The target is an Hpt domain-containing protein from Pseudomonas.

Target sequence: MLAQISPAVFDIDHVQRLVGNDKTGLHALLRELRTSNFHDLQLLRRQDQDVEALGELAHRIKGAAQIVRAQEVVYRCERLERRCNDKTLAPVDLKMDVEALLQAMLHLDRQLASHALCSNHTE

Starting binder sequence: SEEEEEEKYYLKLFKKILKGLKKAKKKAKKEAKKEGSENAEEIAKLFAKYISTKEIVKYIRMALSVRVKFPGNPELDKLAFKILDVLAEL

Folding the sequences together gives this model.
Amino acid sequence: MLAQISPAVFDIDHVQRLVGNDKTGLHALLRELRTSNFHDLQLLRRQDQDVEALGELAHRIKGAAQIVRAQEVVYRCERLERRCNDKTLAPVDLKMDVEALLQAMLHLDRQLASHALCSNHTE
Amino acid sequence: SEEEEEEKYYLKLFKKILKGLKKAKKKAKKEAKKEGSENAEEIAKLFAKYISTKEIVKYIRMALSVRVKFPGNPELDKLAFKILDVLAEL
């Protein structure tokens, strides 16, 4: 059944419009986004930081995700940011929000990888 | 150090880029108002007139790259985020 399509994880058509006819530029942008997201994902996994630091990290992750309109990542970042602004919460209270964001970022990375048209070559 | 010099270079550069992007966006808003439209889509179309596709991609790539290379520089991180935030409107 060709009509059964998973919801879009990010907006490849939007990214293509940003880049235009520069296919090498598209691949480079996606690769660099994956590298930036991986760095933030590692910080998120190793987070034993206070709530304020966690909110700042969520804000940073959101900025990159908006470039590709990764709506689930943006939503999870915004939710985590809002909860981090609640002064009564500790990092343990945010474990589920952090895990949800982590899973959204991993899902995004798999989709970004599937749209790469060049070899995974570092330069 | 060489890393400190590179950080200062990017700080200076990103301030300049952000200033230019904000100026272009301000022009786009002004033009949209003259045409009787202030919705976000129209502003984004007009904004795209003042910045080339090559510049958009270049600035996104630079902002993403420095966030990885200089993670311990909060001022540079904030500038990179602001650049990405403005470009996300396109």
């Amino acid at each position: 059944m060709l009509a059964q399509i998973s919801p879009a994880v990010f907006d490849i058509d939007h990214v293509q419009r940003l880049v235009g006819n520069d296919k090498t530029g598209l691949h480079a942008l996606l690769r660099e986004l994956r590298t930036s997201n991986f760095h933030d994902l590692q910080l998120l996994r190793r987070q034993d930081q206070d709530v304020e630091a966690l909110g700042e990290l969520a804000h940073r992750i959101k900025g990159a995700a908006q470039i590709v309109r990764a709506q689930e990542v943006v939503y999870r970042c915004e939710r985590l940011e809002r909860r981090c602004n609640d002064k009564t919460l500790a990092p343990v209270d945010l474990k589920m929000d952090v895990e949800a964001l982590l899973q959204a970022m991993l899902h995004l990375d798999r989709q970004l990888a599937s749209h790469a048209l060049c070899s995974n070559h570092t330069e | 150090s060489e890393e400190e010099e590179e950080e200062k270079y990017y700080l200076k550069l990103f301030k300049k880029i952000l200033k230019g992007l904000k100026k272009a966006k301000k022009k786009a808003k002004k033009e949209a108002k003259k045409e009787g439209s202030e919705n976000a889509e129209e502003i984004a179309k007009l904004f795209a007139k003042y910045i080339s596709t090559k510049e958009i991609v270049k600035y996104i790539r630079m902002a993403l790259s420095v966030r990885v290379k200089f993670p311990g520089n909060p001022e540079l991180d904030k500038l990179a985020f602001k650049i990405l935030d403005v470009l996300a409107e396109l």

All structures and binding effects here are model predictions, and experiments might show otherwise.

## Variant 1

The starting binder, the first parent, received three edits: Val68 to Leu, Asp77 to Tyr and Ala88 to Asp. Val68 had touched target Thr35 and Ser36, Asp77 had formed a salt bridge with target Arg60, and Ala88 had rested against target Gln66.

Predicted binding was far weaker. No reliable bound arrangement emerged, so contacts could not explain the loss, and the edits were dropped.

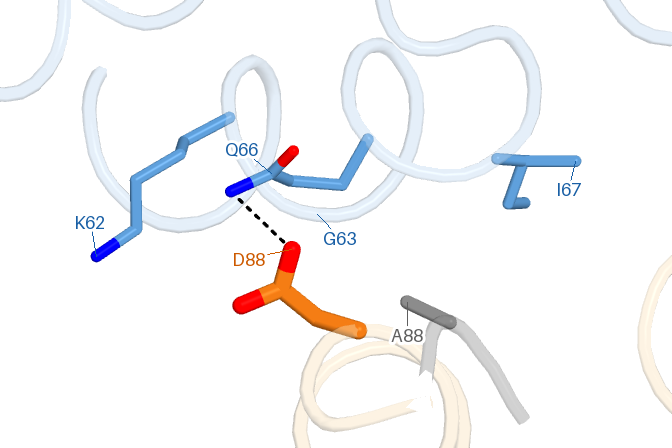
Ala88 to Asp near target Gln66 and Ile67, with the old side chain gray, the new one orange and target residues blue. The close-ups each come from a single predicted structure, whose polar contacts are dashed; a bond that most other predictions lack is treated as absent in the text.

## Variant 2

Binder Arg61 was changed to Ile, Leu64 to Tyr and Leu90 to Tyr. On the target, Arg61 had touched Leu29 and paired with Glu32, Leu64 had met Glu32, Leu33 and Ser36, and Leu90 had grazed His14 and Arg69.

Computed binding hardly moved, and the parent stayed. Ile61 lay against target Ala28 and Leu29, Tyr64 hydrogen-bonded to the backbone of target Ala64, and Tyr90 remained peripheral. The lost salt bridge was apparently dispensable or compensated.

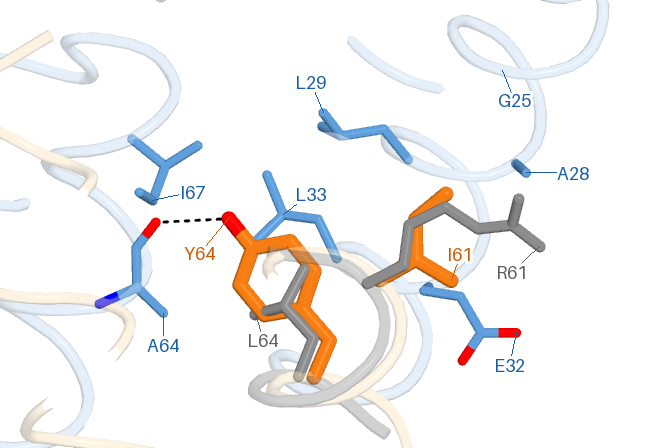
Leu64 to Tyr and Arg61 to Ile, with target Ala28, Leu29, Glu32 and Ala64.

## Variant 3

The edits were Leu64 to Val, Arg67 to Val and Leu84 to Met. Leu64 had sat against target Glu32, Leu33 and Ser36. Arg67 had bridged to target Asp40 alongside Arg60, and Leu84 had skimmed target Gly63 and Ile67.

The set was predicted to impair binding severely and was discarded. The binder could not be placed with confidence; shortening two interface side chains on helix 3 may have removed too much support.

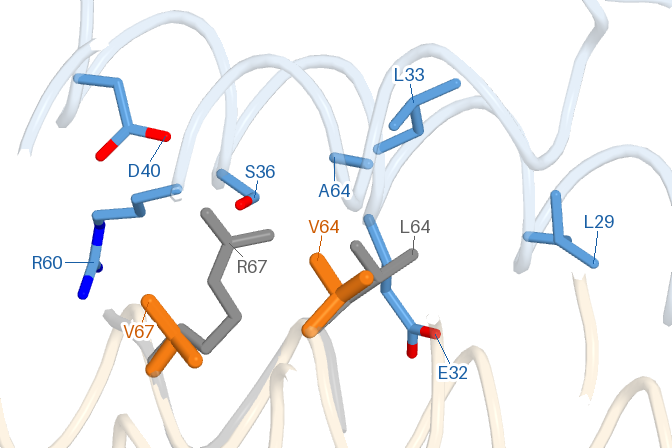
Arg67 to Val and Leu64 to Val, overlaid on the parent's pose near target Leu33, Ser36, Asp40 and Arg60.

## Variant 4

On binder helix 4, Asp77 went to Gln and Glu89 to Arg. Asp77 had paired with target Arg60, while Glu89 had lacked a consistent partner.

Computed binding went up greatly, and this became the parent. Gln77 and Arg89 only brushed target Arg60 and Arg69, respectively. Elsewhere, binder Val57, Leu64 and Ala88 gained contacts with target Gly25, Ala64 and Ile67, in that order, while Val68 left target Thr35. Removing two negative charges may have let the binder seat better, but neither edit was tested alone.

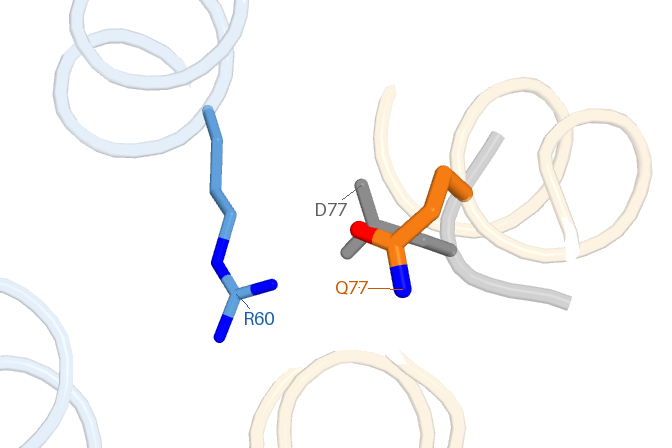
Asp77 to Gln beside target Arg60.

## Variant 5

This variant changed Ile60 to Phe, Arg67 to Asp and Val68 to Asp. Ile60 had contacted target Leu29 and Ile67, and Val68 target Ser36 and His39. Arg67 had held a salt bridge to target Asp40 and hydrogen bonds to target Ser36 and the Arg60 backbone.

The edits were expected to reduce affinity sharply and were not kept. Phe60 retained the old partners, Asp67 paired with target Arg60, and Asp68 hydrogen-bonded to target His39. These bonds probably could not replace the arginine's network, particularly with new negative charge near target Asp40.

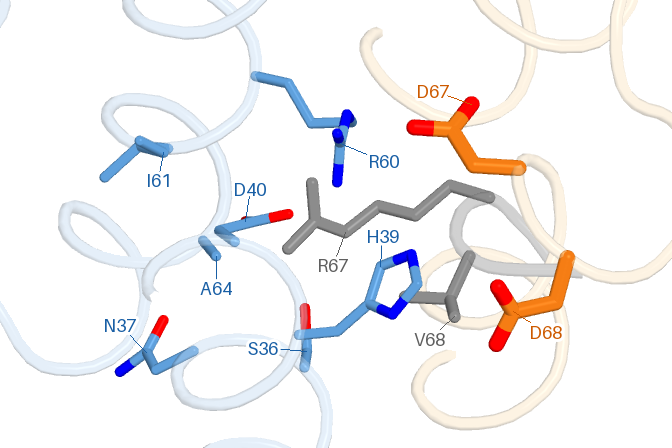
Arg67 to Asp and Val68 to Asp among target Ser36, His39, Asp40 and Arg60.

## Variant 6

Next came Arg67 to Lys, Phe81 to Asp and Arg89 to Leu. Arg67 had linked target Ser36, Asp40 and Arg60, Phe81 had covered target His59, Lys62 and Gly63, and Arg89 had grazed target Arg69.

Predicted binding was weaker, so the parent stood. Lys67 remained near the like charge of target Arg60 without the arginine's bonds, Asp81 shifted onto that same residue, and Leu89 stayed marginal. Positive charge alone seemed insufficient at position 67, perhaps because lysine lacks arginine's broad array of hydrogen-bond donors.

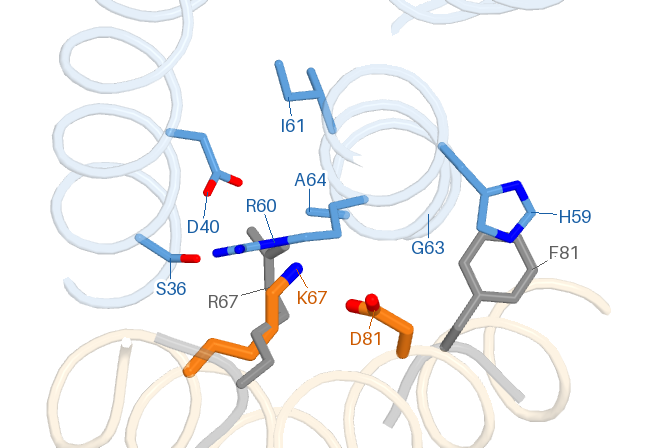
Arg67 to Lys and Phe81 to Asp, with target Ser36, Asp40, His59 and Arg60.

## Variant 7

Arg67 to Ser was combined with Pro71 to Trp. Arg67 had bonded to target Ser36, Asp40 and Arg60, whereas Pro71, in a loop, had only just reached target Arg60.

The pair was computed to be strongly unfavorable and was dropped. Ser67 hydrogen-bonded to target Arg60, and Trp71 spread across target His39, Leu43, Leu57 and Arg60. That added surface apparently did not offset the lost polar links.

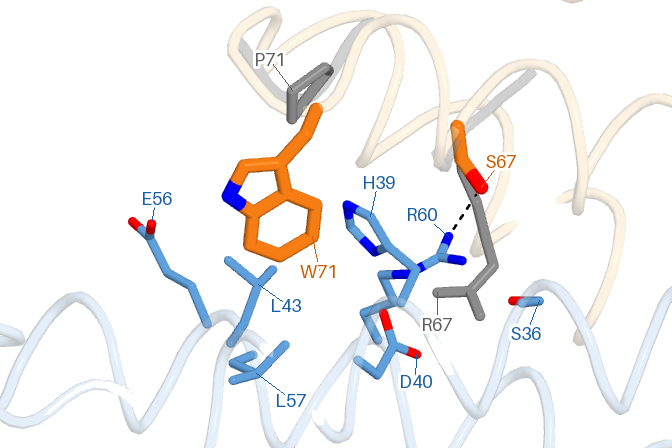
Arg67 to Ser and Pro71 to Trp near target His39, Asp40, Leu43, Leu57 and Arg60.

## Variant 8

At the binder's C-terminal end, Ala88 went to Leu and Leu90 to Val. Ala88 had nestled against target Gln66 and Ile67, with backbone hydrogen bonds to target His14 and Arg69. Leu90 had touched target Leu18.

Computed binding went down steeply, leaving the parent in place. Leu88 kept only target Ile67, and Val90 had no lasting contact. A bulkier residue at 88 may have pushed the backbone away from its partners.

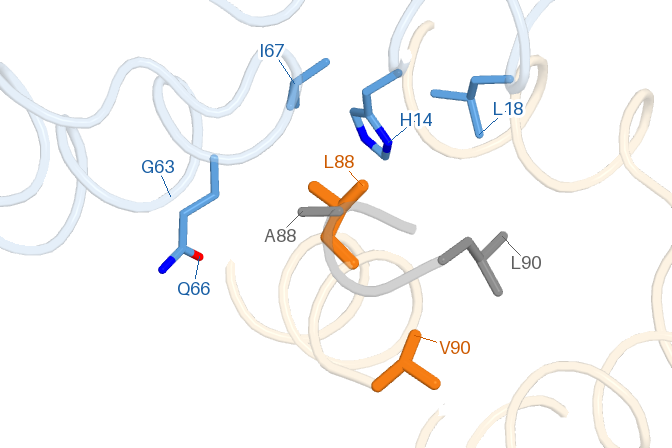
Ala88 to Leu and Leu90 to Val, with target His14, Leu18, Gln66 and Ile67.

## Variant 9

The edits were Arg67 to Tyr, Phe81 to Leu and Leu90 to Trp. On the target, Arg67 had engaged Ser36, Asp40 and Arg60, Phe81 had lain over His59, Lys62 and Gly63, and Leu90 had met Leu18.

Predicted binding was much weaker, and nothing was carried forward. Tyr67 and Leu81 both leaned on target Arg60, while Trp90 kept target Leu18. Tyrosine's bulk was likely a poor substitute for the arginine's salt bridge and hydrogen bonds.

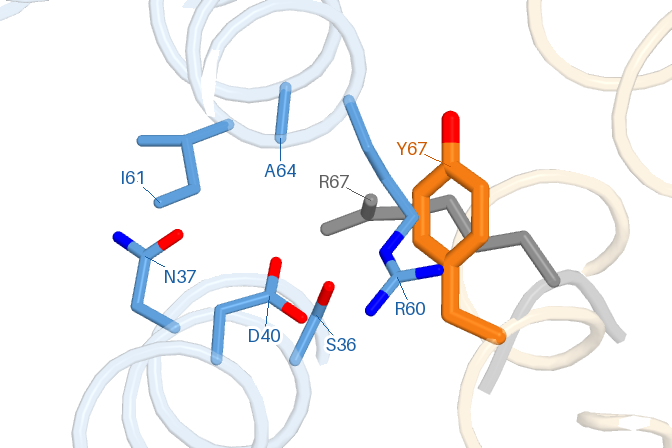
Arg67 to Tyr beside target Ser36, Asp40 and Arg60.

## Variant 10

Binder Ile56 was changed to Lys, Arg67 to Val and Leu84 to Phe. Ile56 had touched target Leu18, Arg67 had made its network around target Asp40, and Leu84 had rested on target Gly63 and Ile67.

This combination was expected to reduce affinity greatly and was set aside. Without a dependable complex, the cause remained unclear, though losing the arginine's bonds was one plausible contributor.

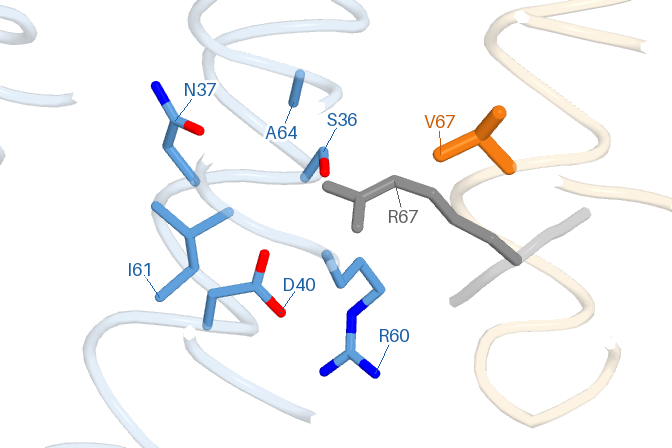
Arg67 to Val, with target Ser36, Asp40 and Arg60.

## Variant 11

Val57 to Ile came with Arg89 to Met. Val57 had contacted target Val19 and Gly25, and Arg89 had brushed target Arg69.

Predicted binding was essentially unchanged, and the parent remained. Ile57 additionally reached target Asp22, Met89 stayed at the fringe, and binder Ala88 lost target Ile67. The positive charge at 89 therefore seemed unnecessary.

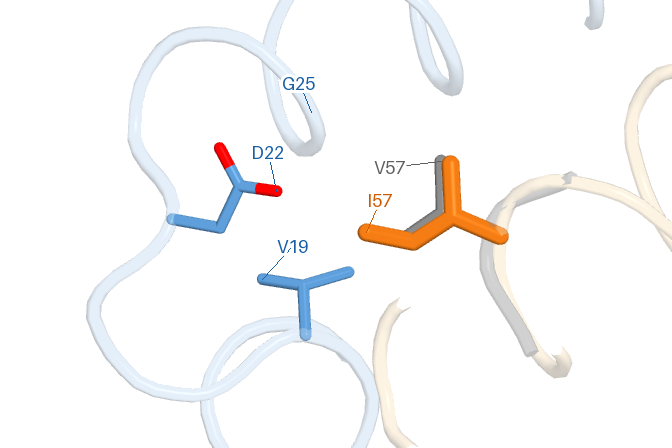
Val57 to Ile near target Val19, Asp22 and Gly25.

## Variant 12

This variant carried Val57 to His, Ile60 to Tyr and Phe81 to Asn. Val57 had faced target Val19 and Gly25, Ile60 target Leu29 and Ile67, and Phe81 target His59, Lys62 and Gly63.

Together they were computed to be highly unfavorable and were discarded. His57 added a hydrogen bond to target Asp22, Tyr60 reached target Leu18, and Asn81 merely grazed target Arg60. Binder Arg61 lost its salt bridge and Leu84 its packing, suggesting that the larger rings displaced neighboring parts of the interface.

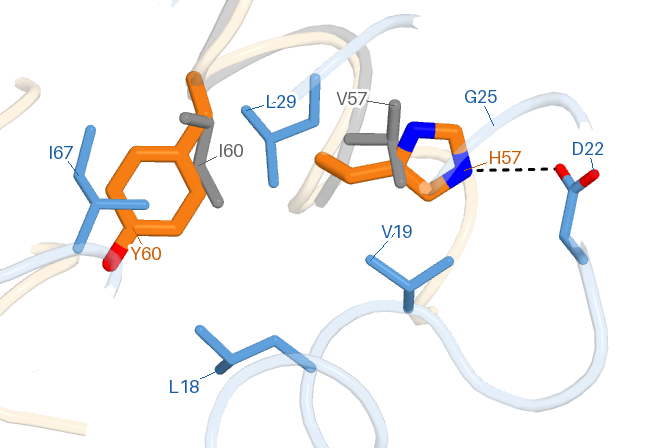
Val57 to His and Ile60 to Tyr among target Leu18, Val19, Asp22, Leu29 and Ile67.

## Variant 13

The edits were Arg61 to Ile, Phe81 to Asn and Leu87 to Ile. Arg61 had lain along target Ala28 and Leu29 and paired with Glu32. Phe81 had covered target His59, Lys62 and Gly63, and Leu87 had skimmed target Leu18 and Ile67.

Computed binding held about level, so the parent stayed. Ile61 kept the same neighbors without the salt bridge, Asn81 disengaged, and Ile87 settled against target Ile67. Either the Phe81 ring contributed little or the other edits made up for it.

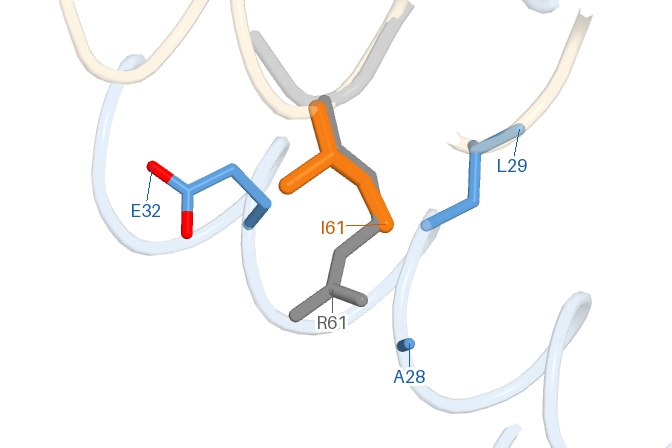
Arg61 to Ile against target Ala28, Leu29 and Glu32.

## Variant 14

Binder Lys54 went to Arg, Ala88 to Ile and Arg89 to Ala. Lys54 and Arg89 had lightly touched target Asp22 and Arg69, respectively. Ala88 had met target Gln66 and Ile67 and made backbone hydrogen bonds to target His14 and Arg69.

The variant was predicted to impair binding heavily and was dropped. Arg54 and Ala89 had no stable partners. Ile88 preserved the packing but lost the backbone bonds, and binder Arg67 lost its bond to target Ser36. Crowding at 88 was again a likely cause.

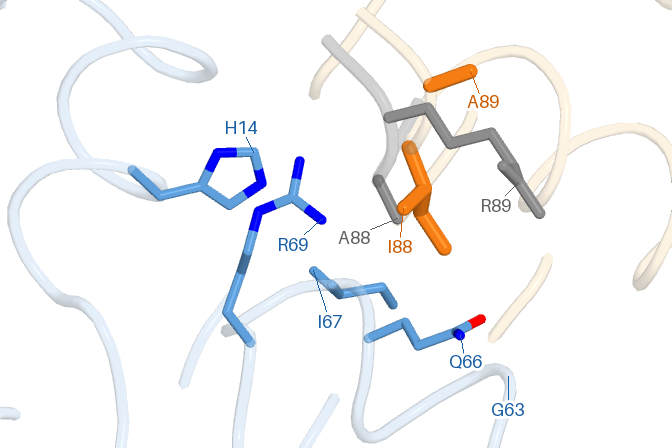
Ala88 to Ile and Arg89 to Ala, with target His14, Gln66, Ile67 and Arg69.

## Variant 15

Next came Ala40 to Ser, Val57 to Ala and Arg61 to Ile. Ala40, on binder helix 2, had no regular target contact. Val57 had touched target Val19 and Gly25, and Arg61 target Ala28, Leu29 and its salt-bridge partner Glu32.

The edits were expected to enhance affinity, and this became the parent. Ser40 stayed off the interface, Ala57 kept target Val19, and Ile61 retained the packing without the bridge. Binder Thr53 gained target Leu18 and Gly20. Since Ile61 had appeared in neutral variants, the smaller Ala57 may have helped by letting helix 3 approach more closely, though it was not isolated.

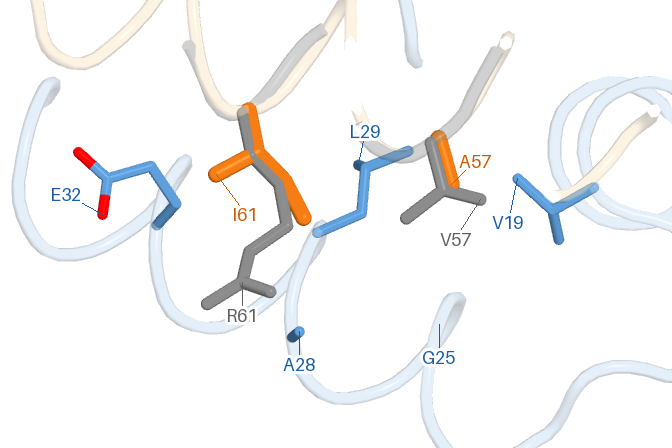
Arg61 to Ile and Val57 to Ala near target Val19, Gly25, Ala28, Leu29 and Glu32.

## Variant 16

Glu41 to Ile was paired with Ile56 to Lys. Glu41 had grazed target Arg17, and Ile56 had rested against target Leu18.

Computed binding went down, and the parent was kept. Ile41 made no sustained contact. Lys56 still touched target Leu18 and hydrogen-bonded to its backbone, but binder Leu90 lost hold of that leucine. A charge probably suited this nonpolar patch poorly.

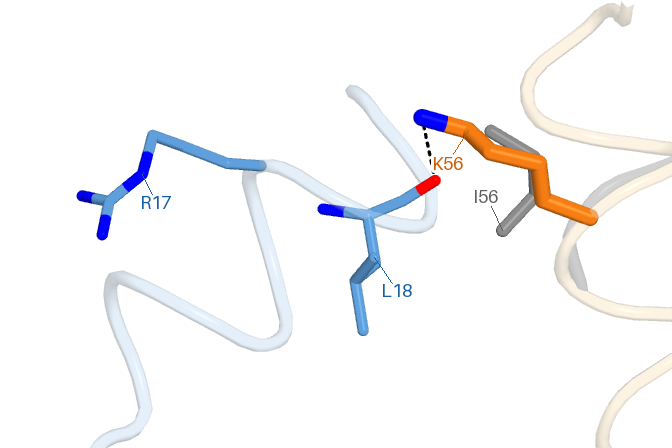
Ile56 to Lys beside target Arg17 and Leu18.

## Variant 17

The edits were Arg67 to Ser, Val68 to Leu and Leu90 to Glu. Arg67 had linked target Ser36, Asp40 and Arg60, and Val68 had touched target Ser36 and His39. Leu90 had met target Leu18, with a backbone hydrogen bond to target Arg69.

Predicted binding was far weaker, and the edits were dropped. Leu68 added target Thr35, but Ser67 and Glu90 kept only glancing contacts. Losing both the polar network and the terminal attachment likely explained the decline.

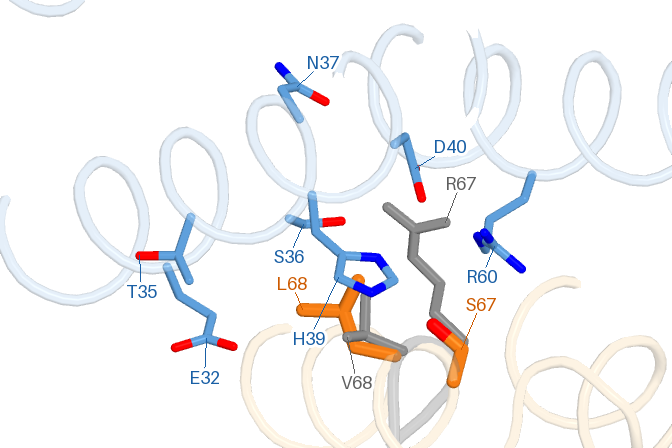
Arg67 to Ser and Val68 to Leu among target Thr35, Ser36, His39, Asp40 and Arg60.

## Final design

Variant 15 was the best overall, with a confidently modelled interface and far stronger predicted binding than the start. It carried Asp77 to Gln and Glu89 to Arg from variant 4, plus Ala40 to Ser, Val57 to Ala and Arg61 to Ile.

Final binder sequence: SEEEEEEKYYLKLFKKILKGLKKAKKKAKKEAKKEGSENSEEIAKLFAKYISTKEIAKYIIMALSVRVKFPGNPELQKLAFKILDVLARL

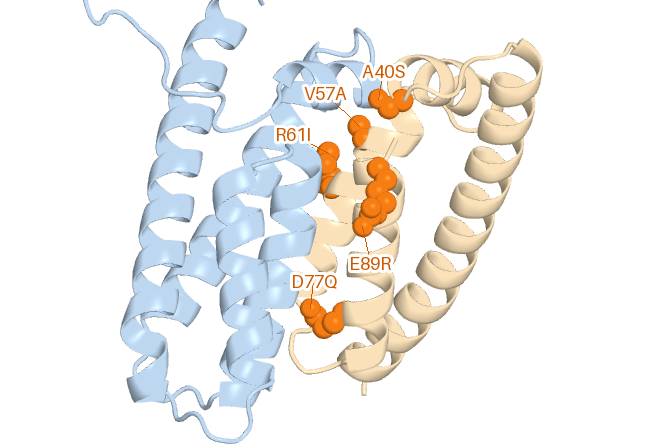
The final complex, with the target pale blue, the binder pale orange and side chains that differ from the start as orange spheres.

## What the predictions favored

Binder helices 3 and 4 carried the interface. The predictions favored arginine at 67, joining target Ser36, Asp40 and the Arg60 backbone, and a small alanine at 88 against target Gln66 and Ile67. Every variant replacing either had weaker predicted binding, although all included other edits.

Along the target patch of Leu18, Val19, Leu29 and Ile67, they favored compact, mostly nonpolar binder residues: Thr53, Ile56, Ala57, Ile60 and Ile61. Binder Leu64, Val68, Phe81, Leu84 and Leu90 extended the packing, though Tyr64 and Asn81 were tolerated in some combinations. Replacing the acids at 77 and 89 together gave the largest predicted gain.

The predictions argued against bulk or negative charge at 88, lysine at 56 and, more tentatively, aromatic rings at 60 and leucine or aspartate at 68. Extra contacts did not guarantee improvement, and the salt bridges from binder positions 61 and 77 could be given up while the Arg67 network stayed intact.